# Mutations of a nanobody at the surface of a bacterial RNase P protein

The target is the protein component of ribonuclease P from an unclassified member of the Verrucomicrobiota, possibly one domain of it. In bacteria, this small protein assists the enzyme's RNA subunit in maturing transfer RNA.

Target sequence: MIGDPGAVESRGSAARPDIGLPRARRLTRTSGFQEAYGQGRKFVGRYMVLFLRNGPDAALRLGVVTSRKVGGAVARNRARRRIREVFRHARPDLTGAEDVVLVARAARREPSLDELRADFLALADRAGLRSATP

The binder is a nanobody, numbered sequentially along its chain.

Starting nanobody sequence: QVKLQESGGGLVQPGESLTLSCAVSVRISDLHSVGWYRQAPGKQREMVASINRRGNTRYLDSVKGRFTVSRDNTKNTVKLQMNSLKPEDTAIYYCNALRISDDFSGKYWGQGTQVTVSS

A model of the two together, with the target as the first chain:
């Protein structure tokens, strides 16, 4: 057993893991999205596309993008909210430090949260954001 | 606010091993992750290994199987065991911490320790 003795961290004390997504944890500047697209580290999933943004200030912040193909403003806001929720719950398990841009894809029907979660986790594994086999 | 101090660098022959150590000024359990980056002359700094709060690890492909990152919460240190060293591993190695809180998300760096593998 190398590393964590386990007993210290199993008590479920307050606010751990931190799953919140306040503004400091979001990638909000247009230049950050442009950097992610230009760096070419793109991973295409069924319901979303994942781009990594590397840089000295990268810190596992999330940007979510929707296109008009997703629908009107209500549909796009809902898609963003659901993708943020999936990322928020996954972040404590991530091992990378890159910022992440997730682009919602249009689908014939709205995927369930479980479908979105599975899609994101597969993308995260391919991108090296989790300690799974690439 | 987070101070990181590396030790253990040096000059070695190919195939030899080194252990890098990093003292961390805050509880490692309060950080999202800790780990190691390296920078060779004329190249960009790249992540070598990281370990997050839950114990999950990530490695650069070229060091997998040779390098192992670990943490000691009792001594508040992060270690990088480097086995089977190659000349291409020559670089300055930096300890790194990622801190994520309500009002901050950012990285902290040590001053670096030189690792040189003779060719």

The target site combines a loop around G55 to R61, the neighbouring strand residue L62, a helix carrying R84, R88 and R91, the loop from L94 to E98, and a later loop around G128 to T133. It is rich in arginine, with small nonpolar patches at A58, A59, L60 and A97 and acidic points at D93 and E98. In the starting model, CDR2 of the nanobody faces D93 to E98, while CDR3 lies against G55 to L60 and reaches R25 and R91.

Structures and effects alike are computed, not measured: each mutant is judged by how a structure prediction model rates its interface beside that of the current lead.

## 1. K to W at position 107

K107 sits at the end of CDR3, where its side chain hydrogen-bonds to the backbone of target residues G55 and A58. The mutation puts a large aromatic ring there. The predicted effect is strongly negative, and the lead keeps K107. The mutant's placement is too uncertain for its contacts to be read. Tryptophan is bulky and uncharged, so it probably cannot replace lysine's polar contacts.

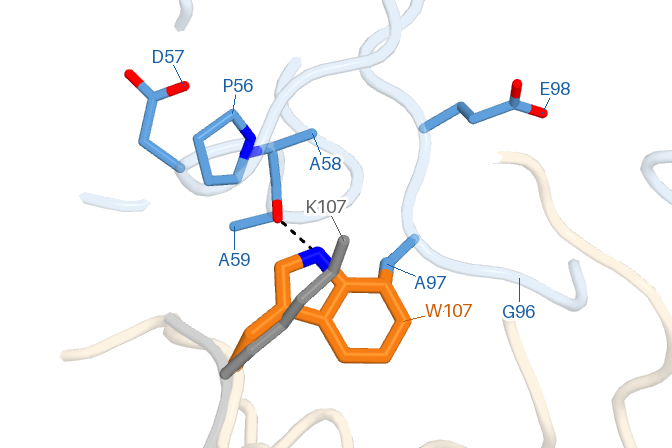
K to W at position 107, with the old side chain in gray, the new one in orange and target residues including G96, A97 and E98 in blue. Here and below, any dashes link polar atoms that lie close in one sampled model; some don't hold up in repeat predictions, and the text doesn't count them.

## 2. F to D at position 104

F104, in CDR3, only grazes target residue A24. The mutation exchanges an aromatic side chain for a short acidic one. Computed binding goes down, and F104 stays. D104 touches A24 as lightly as before. Nearby, the side chain of S105 loses its hydrogen bond to the backbone of A59, while its backbone gains one to R61. These contacts do not clearly explain the loss.

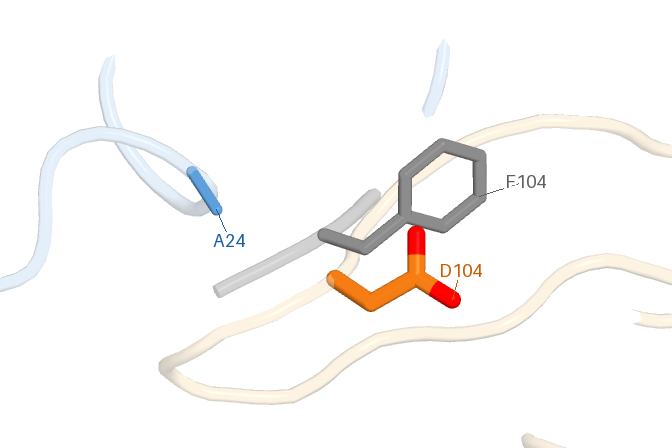
F to D at position 104, beside target residue A24.

## 3. R to T at position 58

R58, in CDR2, packs on target residues T95 and G96, forms a salt bridge with E98 and hydrogen-bonds to the backbone of G128. Threonine is shorter and uncharged. The mutant is less likely to bind, by the model, so R58 remains in the current lead. T58 keeps packing on T95 and hydrogen-bonds to it, but the contacts with E98 and G128 are gone. The missing charge pair is a likely part of the cost.

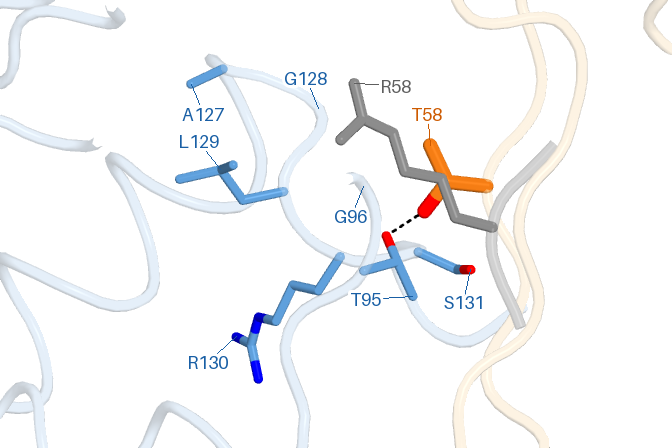
R to T at position 58, with target residues T95, G96 and G128 among those drawn.

## 4. S to E at position 105

The side chain of S105, in CDR3, hydrogen-bonds to the backbone of target residue A59. Glutamate is longer and carries a negative charge. The result is a large predicted loss, and serine is retained. No reliable contacts can be assigned to E105. Because arginines lie nearby, charge alone seems a poor explanation; the added size may be the problem.

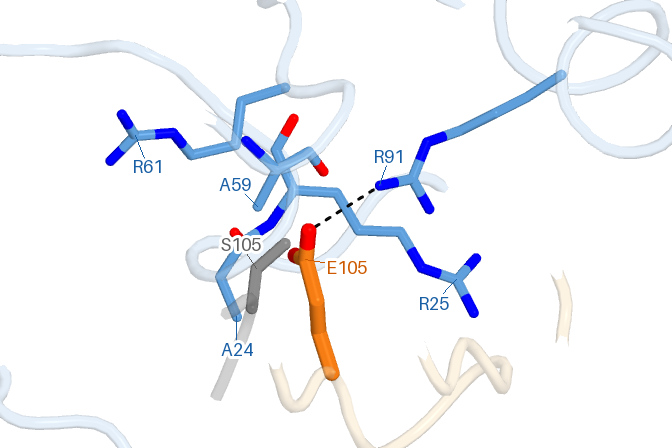
S to E at position 105, near target residues A24, R25, A59, R61 and R91.

## 5. R to A at position 54

R54, in CDR2, packs on target residue D93 and forms a salt bridge with it. Alanine removes both the charge and most of the side chain. The modelled interaction is practically unchanged, and the current lead keeps R54. A54 hardly meets D93, and the whole nanobody shifts on the target. That shift may compensate for the lost salt bridge, though the contacts do not show how.

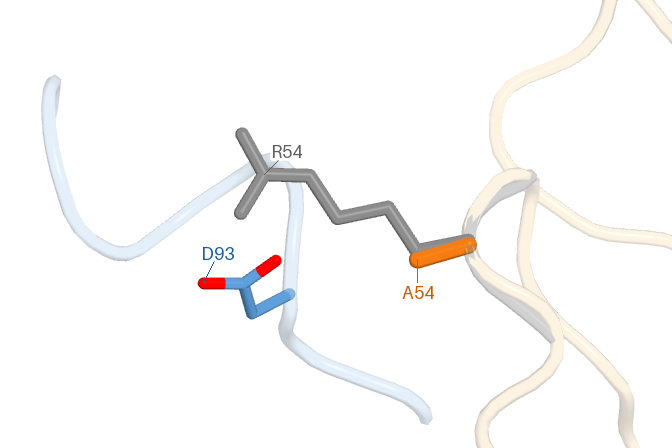
R to A at position 54, with the old binder laid onto the new pose and target residue D93 drawn.

## 6. L to F at position 98

L98, at the start of CDR3, packs on target residues A59, L60 and A97. Phenylalanine is also nonpolar, but larger and aromatic. The modelled interaction becomes much weaker, and the mutation is dropped. The mutant has no dependable placement. Since greasiness is preserved, the ring's size or shape is the likelier obstacle.

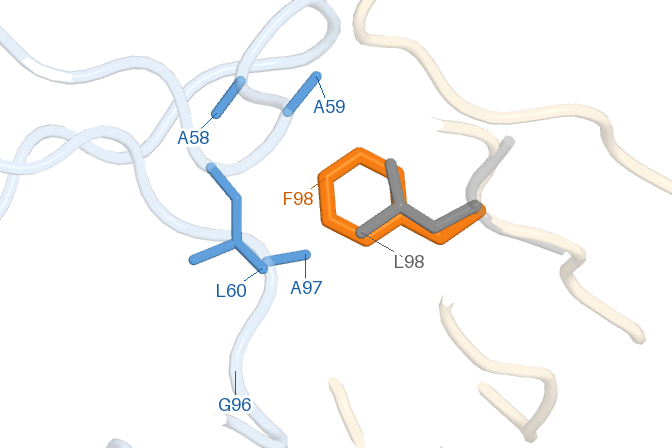
L to F at position 98, with the mutant laid onto the earlier pose near target residues A59, L60 and A97.

## 7. R to L at position 54 and L to F at position 98

This mutant pairs the same phenylalanine with a leucine at position 54. The old residues are R54, which pairs with target residue D93, and L98, which packs on A59, L60 and A97. Together the mutations bring a steep fall in computed binding, and neither is carried forward. Neither new side chain can be placed with confidence. L98F alone is already very unfavorable, so the pair reveals little about R54L.

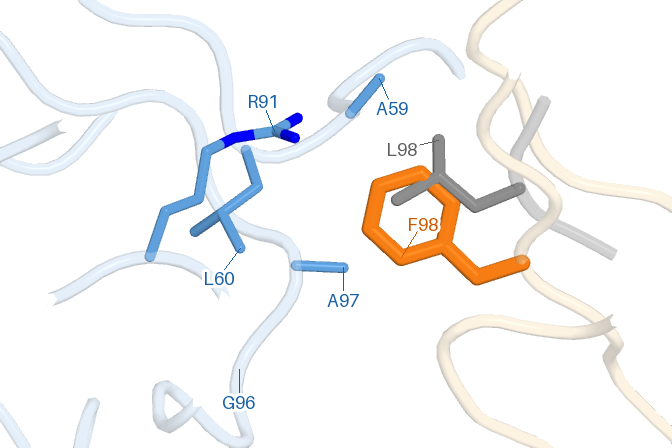
L to F at position 98 in the double mutant, near target residues A59, L60, R91, G96 and A97.

## 8. R to L at position 54 and S to M at position 105

Here leucine again replaces R54, the partner of target residue D93, while methionine replaces S105, whose side chain hydrogen-bonds to the backbone of A59. By the model, this mutant is far less likely to bind, and the lead is unchanged. The new contacts cannot be trusted. Methionine is larger than serine and cannot offer its hydroxyl group, which may contribute, but the two mutations are not separated.

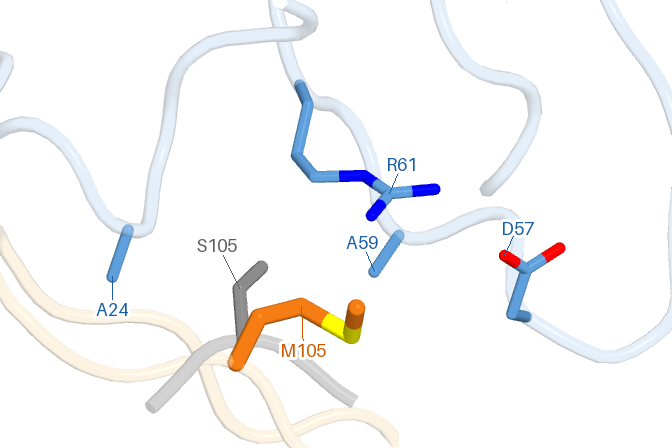
S to M at position 105, with the mutant laid onto the earlier pose near target residues A24, D57, A59 and R61.

## 9. N to K at position 52

N52, in CDR2, uses its side chain to hydrogen-bond to the backbone of target residue L94. Lysine is longer and positively charged. The predicted effect is severe and negative, so N52 stays. The model settles on no clear arrangement for K52. A long charged chain is probably a poor substitute for compact, neutral asparagine here.

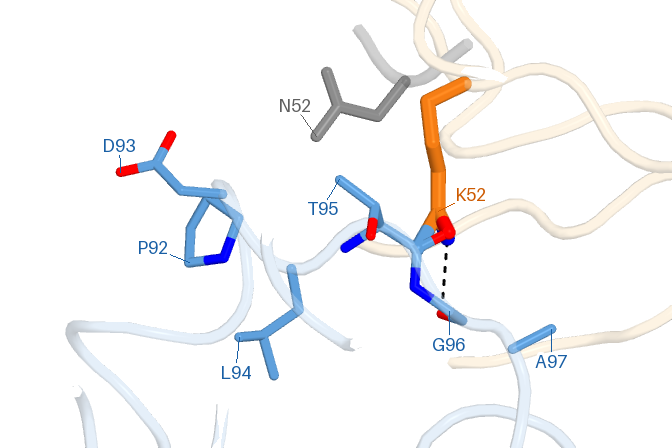
N to K at position 52, with target residues P92, D93, L94 and T95 among those drawn.

## 10. L to T at position 98

This mutation returns to L98 and its packing on target residues A59, L60 and A97, now with a smaller, more polar side chain. A predicted loss follows, and leucine is kept. T98 still packs on A59 but no longer on L60 or A97. The pose shifts: I100 gains packing on A59, while H32 loses its packing on P92 and S105 its bond to the backbone of A59. Threonine probably offers too little nonpolar surface.

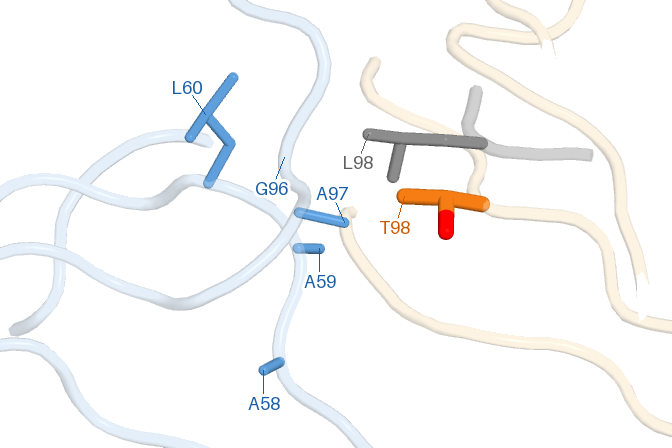
L to T at position 98, near target residues A58, A59, L60, G96 and A97.

## 11. S to G at position 105 and G to E at position 106

In CDR3, S105 hydrogen-bonds through its side chain to the backbone of target residue A59, and G106 only brushes A59. The mutations remove one side chain and add an acidic one next door. Computed binding goes up, and both mutations enter the current lead. E106 forms a salt bridge with R25, while G105 makes only light contacts. In the shifted pose, D103 forms a salt bridge with R84, F104 packs on R25, and the backbone of D102 hydrogen-bonds to R91. Acidic groups meeting arginines plausibly help, but the share of each mutation is unknown.

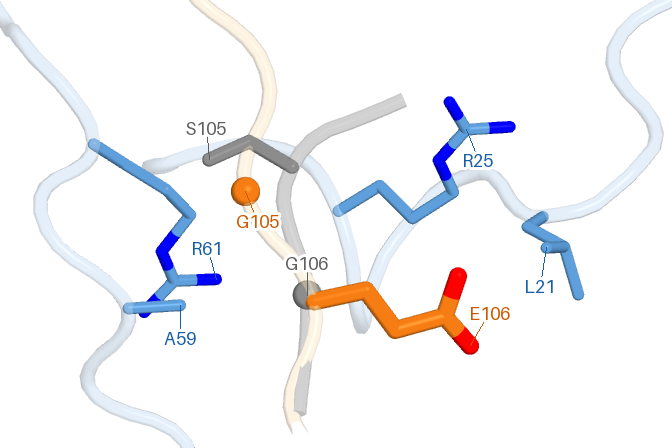
S to G at position 105 and G to E at position 106, with the old binder laid onto the new pose near target residues L21, R25, A59 and R61.

## 12. G to W at position 105

G105, now part of the lead, lies lightly against target residues A24, R25, A59 and R61. Tryptophan fills that space with the largest natural side chain. The modelled interaction weakens drastically, and glycine is kept. No trustworthy contacts emerge for W105. Crowding is the likely reason.

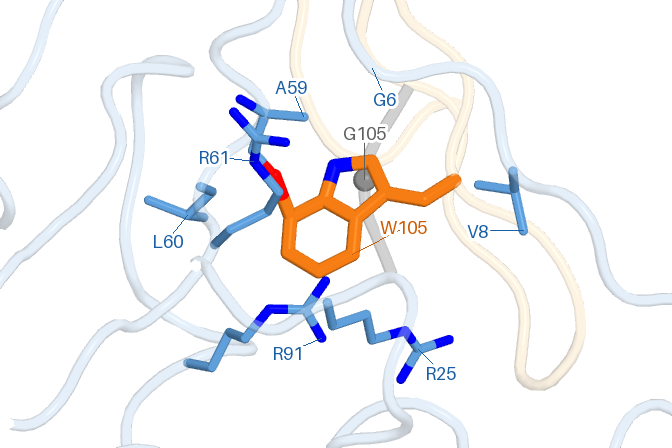
G to W at position 105, with target residues R25, A59, L60, R61 and R91 among those drawn.

## 13. D to Y at position 103 and K to R at position 107

D103, in CDR3, forms salt bridges with target residues R84 and R88; K107 packs on A58 and hydrogen-bonds to its backbone. The mutant exchanges an acid for an aromatic residue and one basic residue for another. The predicted effect is strongly negative, and both old residues stay. R107 retains the bond to A58, but Y103 only skims R91. The pose shifts, and H32 and N52 lose hydrogen bonds to the target backbone. Losing the acid opposite two arginines probably matters, although the mutations were not tested apart.

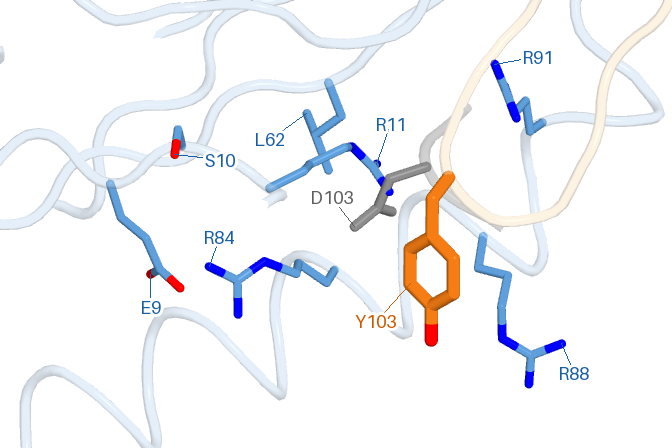
D to Y at position 103, with target residues L62, R84, R88 and R91 among those drawn.

## 14. F to D at position 104

The mutation from the second mutant is now made in the current lead, where F104 packs on target residues I19, R25 and R26 and its backbone hydrogen-bonds to R91. This time there is a predicted gain, and D104 joins the lead. The backbone bond to R91 remains, D103 gains packing on L62, and N52 gains a bond to the backbone of D93; L98 loses its packing on A97. An acidic side chain may suit these arginine-rich surroundings, though D104 forms no clear salt bridge.

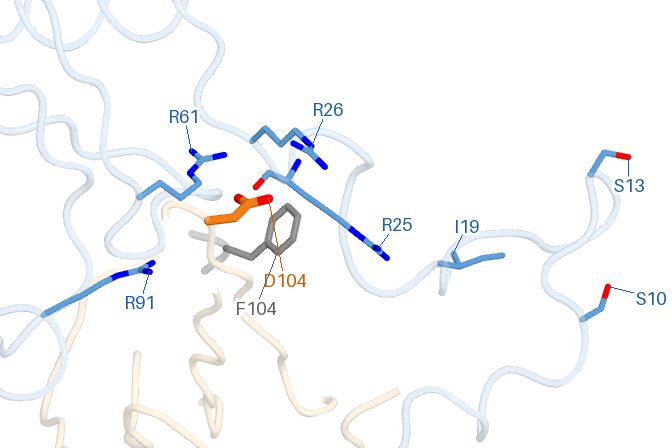
F to D at position 104 in the later lead, with target residues I19, R25, R26 and R91 among those drawn.

## 15. R to L at position 58

R58 still packs on target residues T95 and G96, pairs with E98 and hydrogen-bonds to the backbone of G128. Leucine is nonpolar and uncharged. Computed binding goes down, and arginine remains. L58 merely grazes T95 and G96, and N52 loses its bond to the backbone of D93. As with threonine, the lost pairing with E98 is a reasonable explanation.

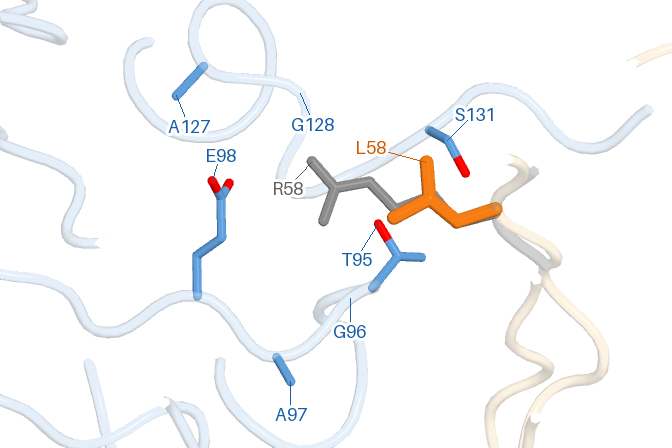
R to L at position 58, with target residues T95, G96, E98 and G128 among those drawn.

## 16. I to V at position 100

I100, in CDR3, packs on target residue R91. Valine is similarly nonpolar but slightly smaller. The mutant is more likely to bind, by the model, and V100 is adopted. It still packs on R91. Around it, H32 moves its packing from P92 to R91, R54 moves its packing from D93 to P92, and N52 exchanges a bond to the backbone of D93 for one to that of P92. The smaller side chain may allow this rearrangement, but the contacts do not prove it.

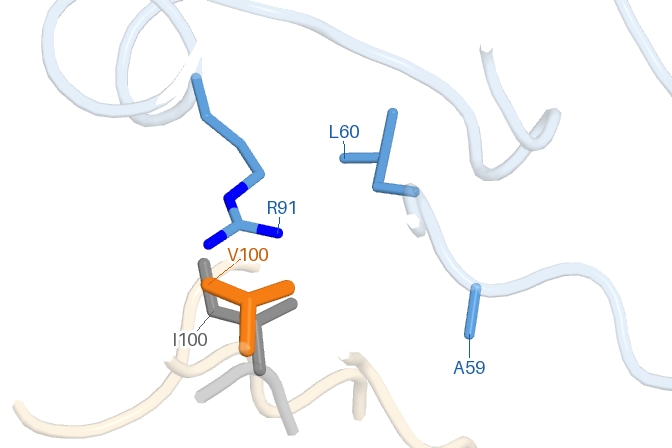
I to V at position 100, near target residues A59, L60 and R91.

## The final lead

The best design overall is this last mutant, which carries I100V, F104D, S105G and G106E. Its predicted gain over the starting nanobody is large, and its modelled interface is confident.

Final nanobody sequence: QVKLQESGGGLVQPGESLTLSCAVSVRISDLHSVGWYRQAPGKQREMVASINRRGNTRYLDSVKGRFTVSRDNTKNTVKLQMNSLKPEDTAIYYCNALRVSDDDGEKYWGQGTQVTVSS

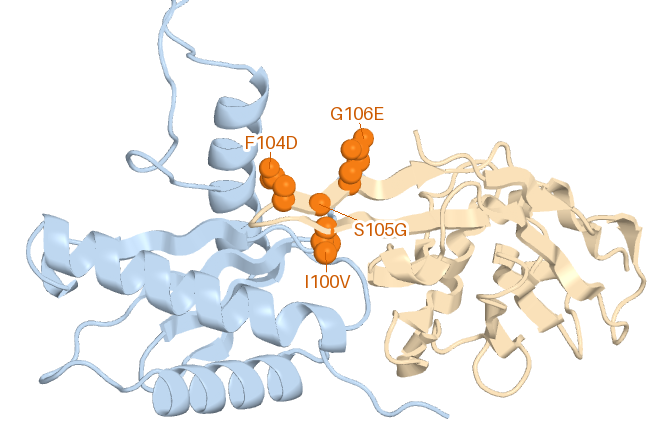
The whole final complex, with the target in pale blue, the binder in pale orange and the side chains that differ from the start as orange spheres.

## What this target wants from a binder

The predictions favor acidic residues in CDR3 facing the target's arginines. D103 is the clearest case, forming salt bridges with R84 and R88; its replacement by tyrosine fares badly, though only alongside K107R. Aspartate at 104 depends on context: unfavorable in the starting design, favorable after the changes at 105 and 106. E106 arrives with a predicted gain but shares it with G105, and makes no clear contact in the final model.

Position 98 calls for leucine against A59, L60 and A97, since both phenylalanine and threonine cost predicted binding. At position 100, a compact nonpolar residue suits R91, with valine preferred to isoleucine. Position 105 is best kept small, as every larger replacement for serine or glycine fares much worse, although methionine was tried only with R54L.

In CDR2, arginine at 58 is favored for its pairing with E98, and asparagine at 52 for its bonds to the target backbone. R54 pairs with D93, yet alanine there costs practically nothing in the starting design, so that contact seems less critical. K107 should not become tryptophan; arginine there remains unresolved. Above all, the predictions advise against bulky side chains at the tight CDR3 positions 98 and 105, and against giving up the charge pairs made by R58 and, probably, D103.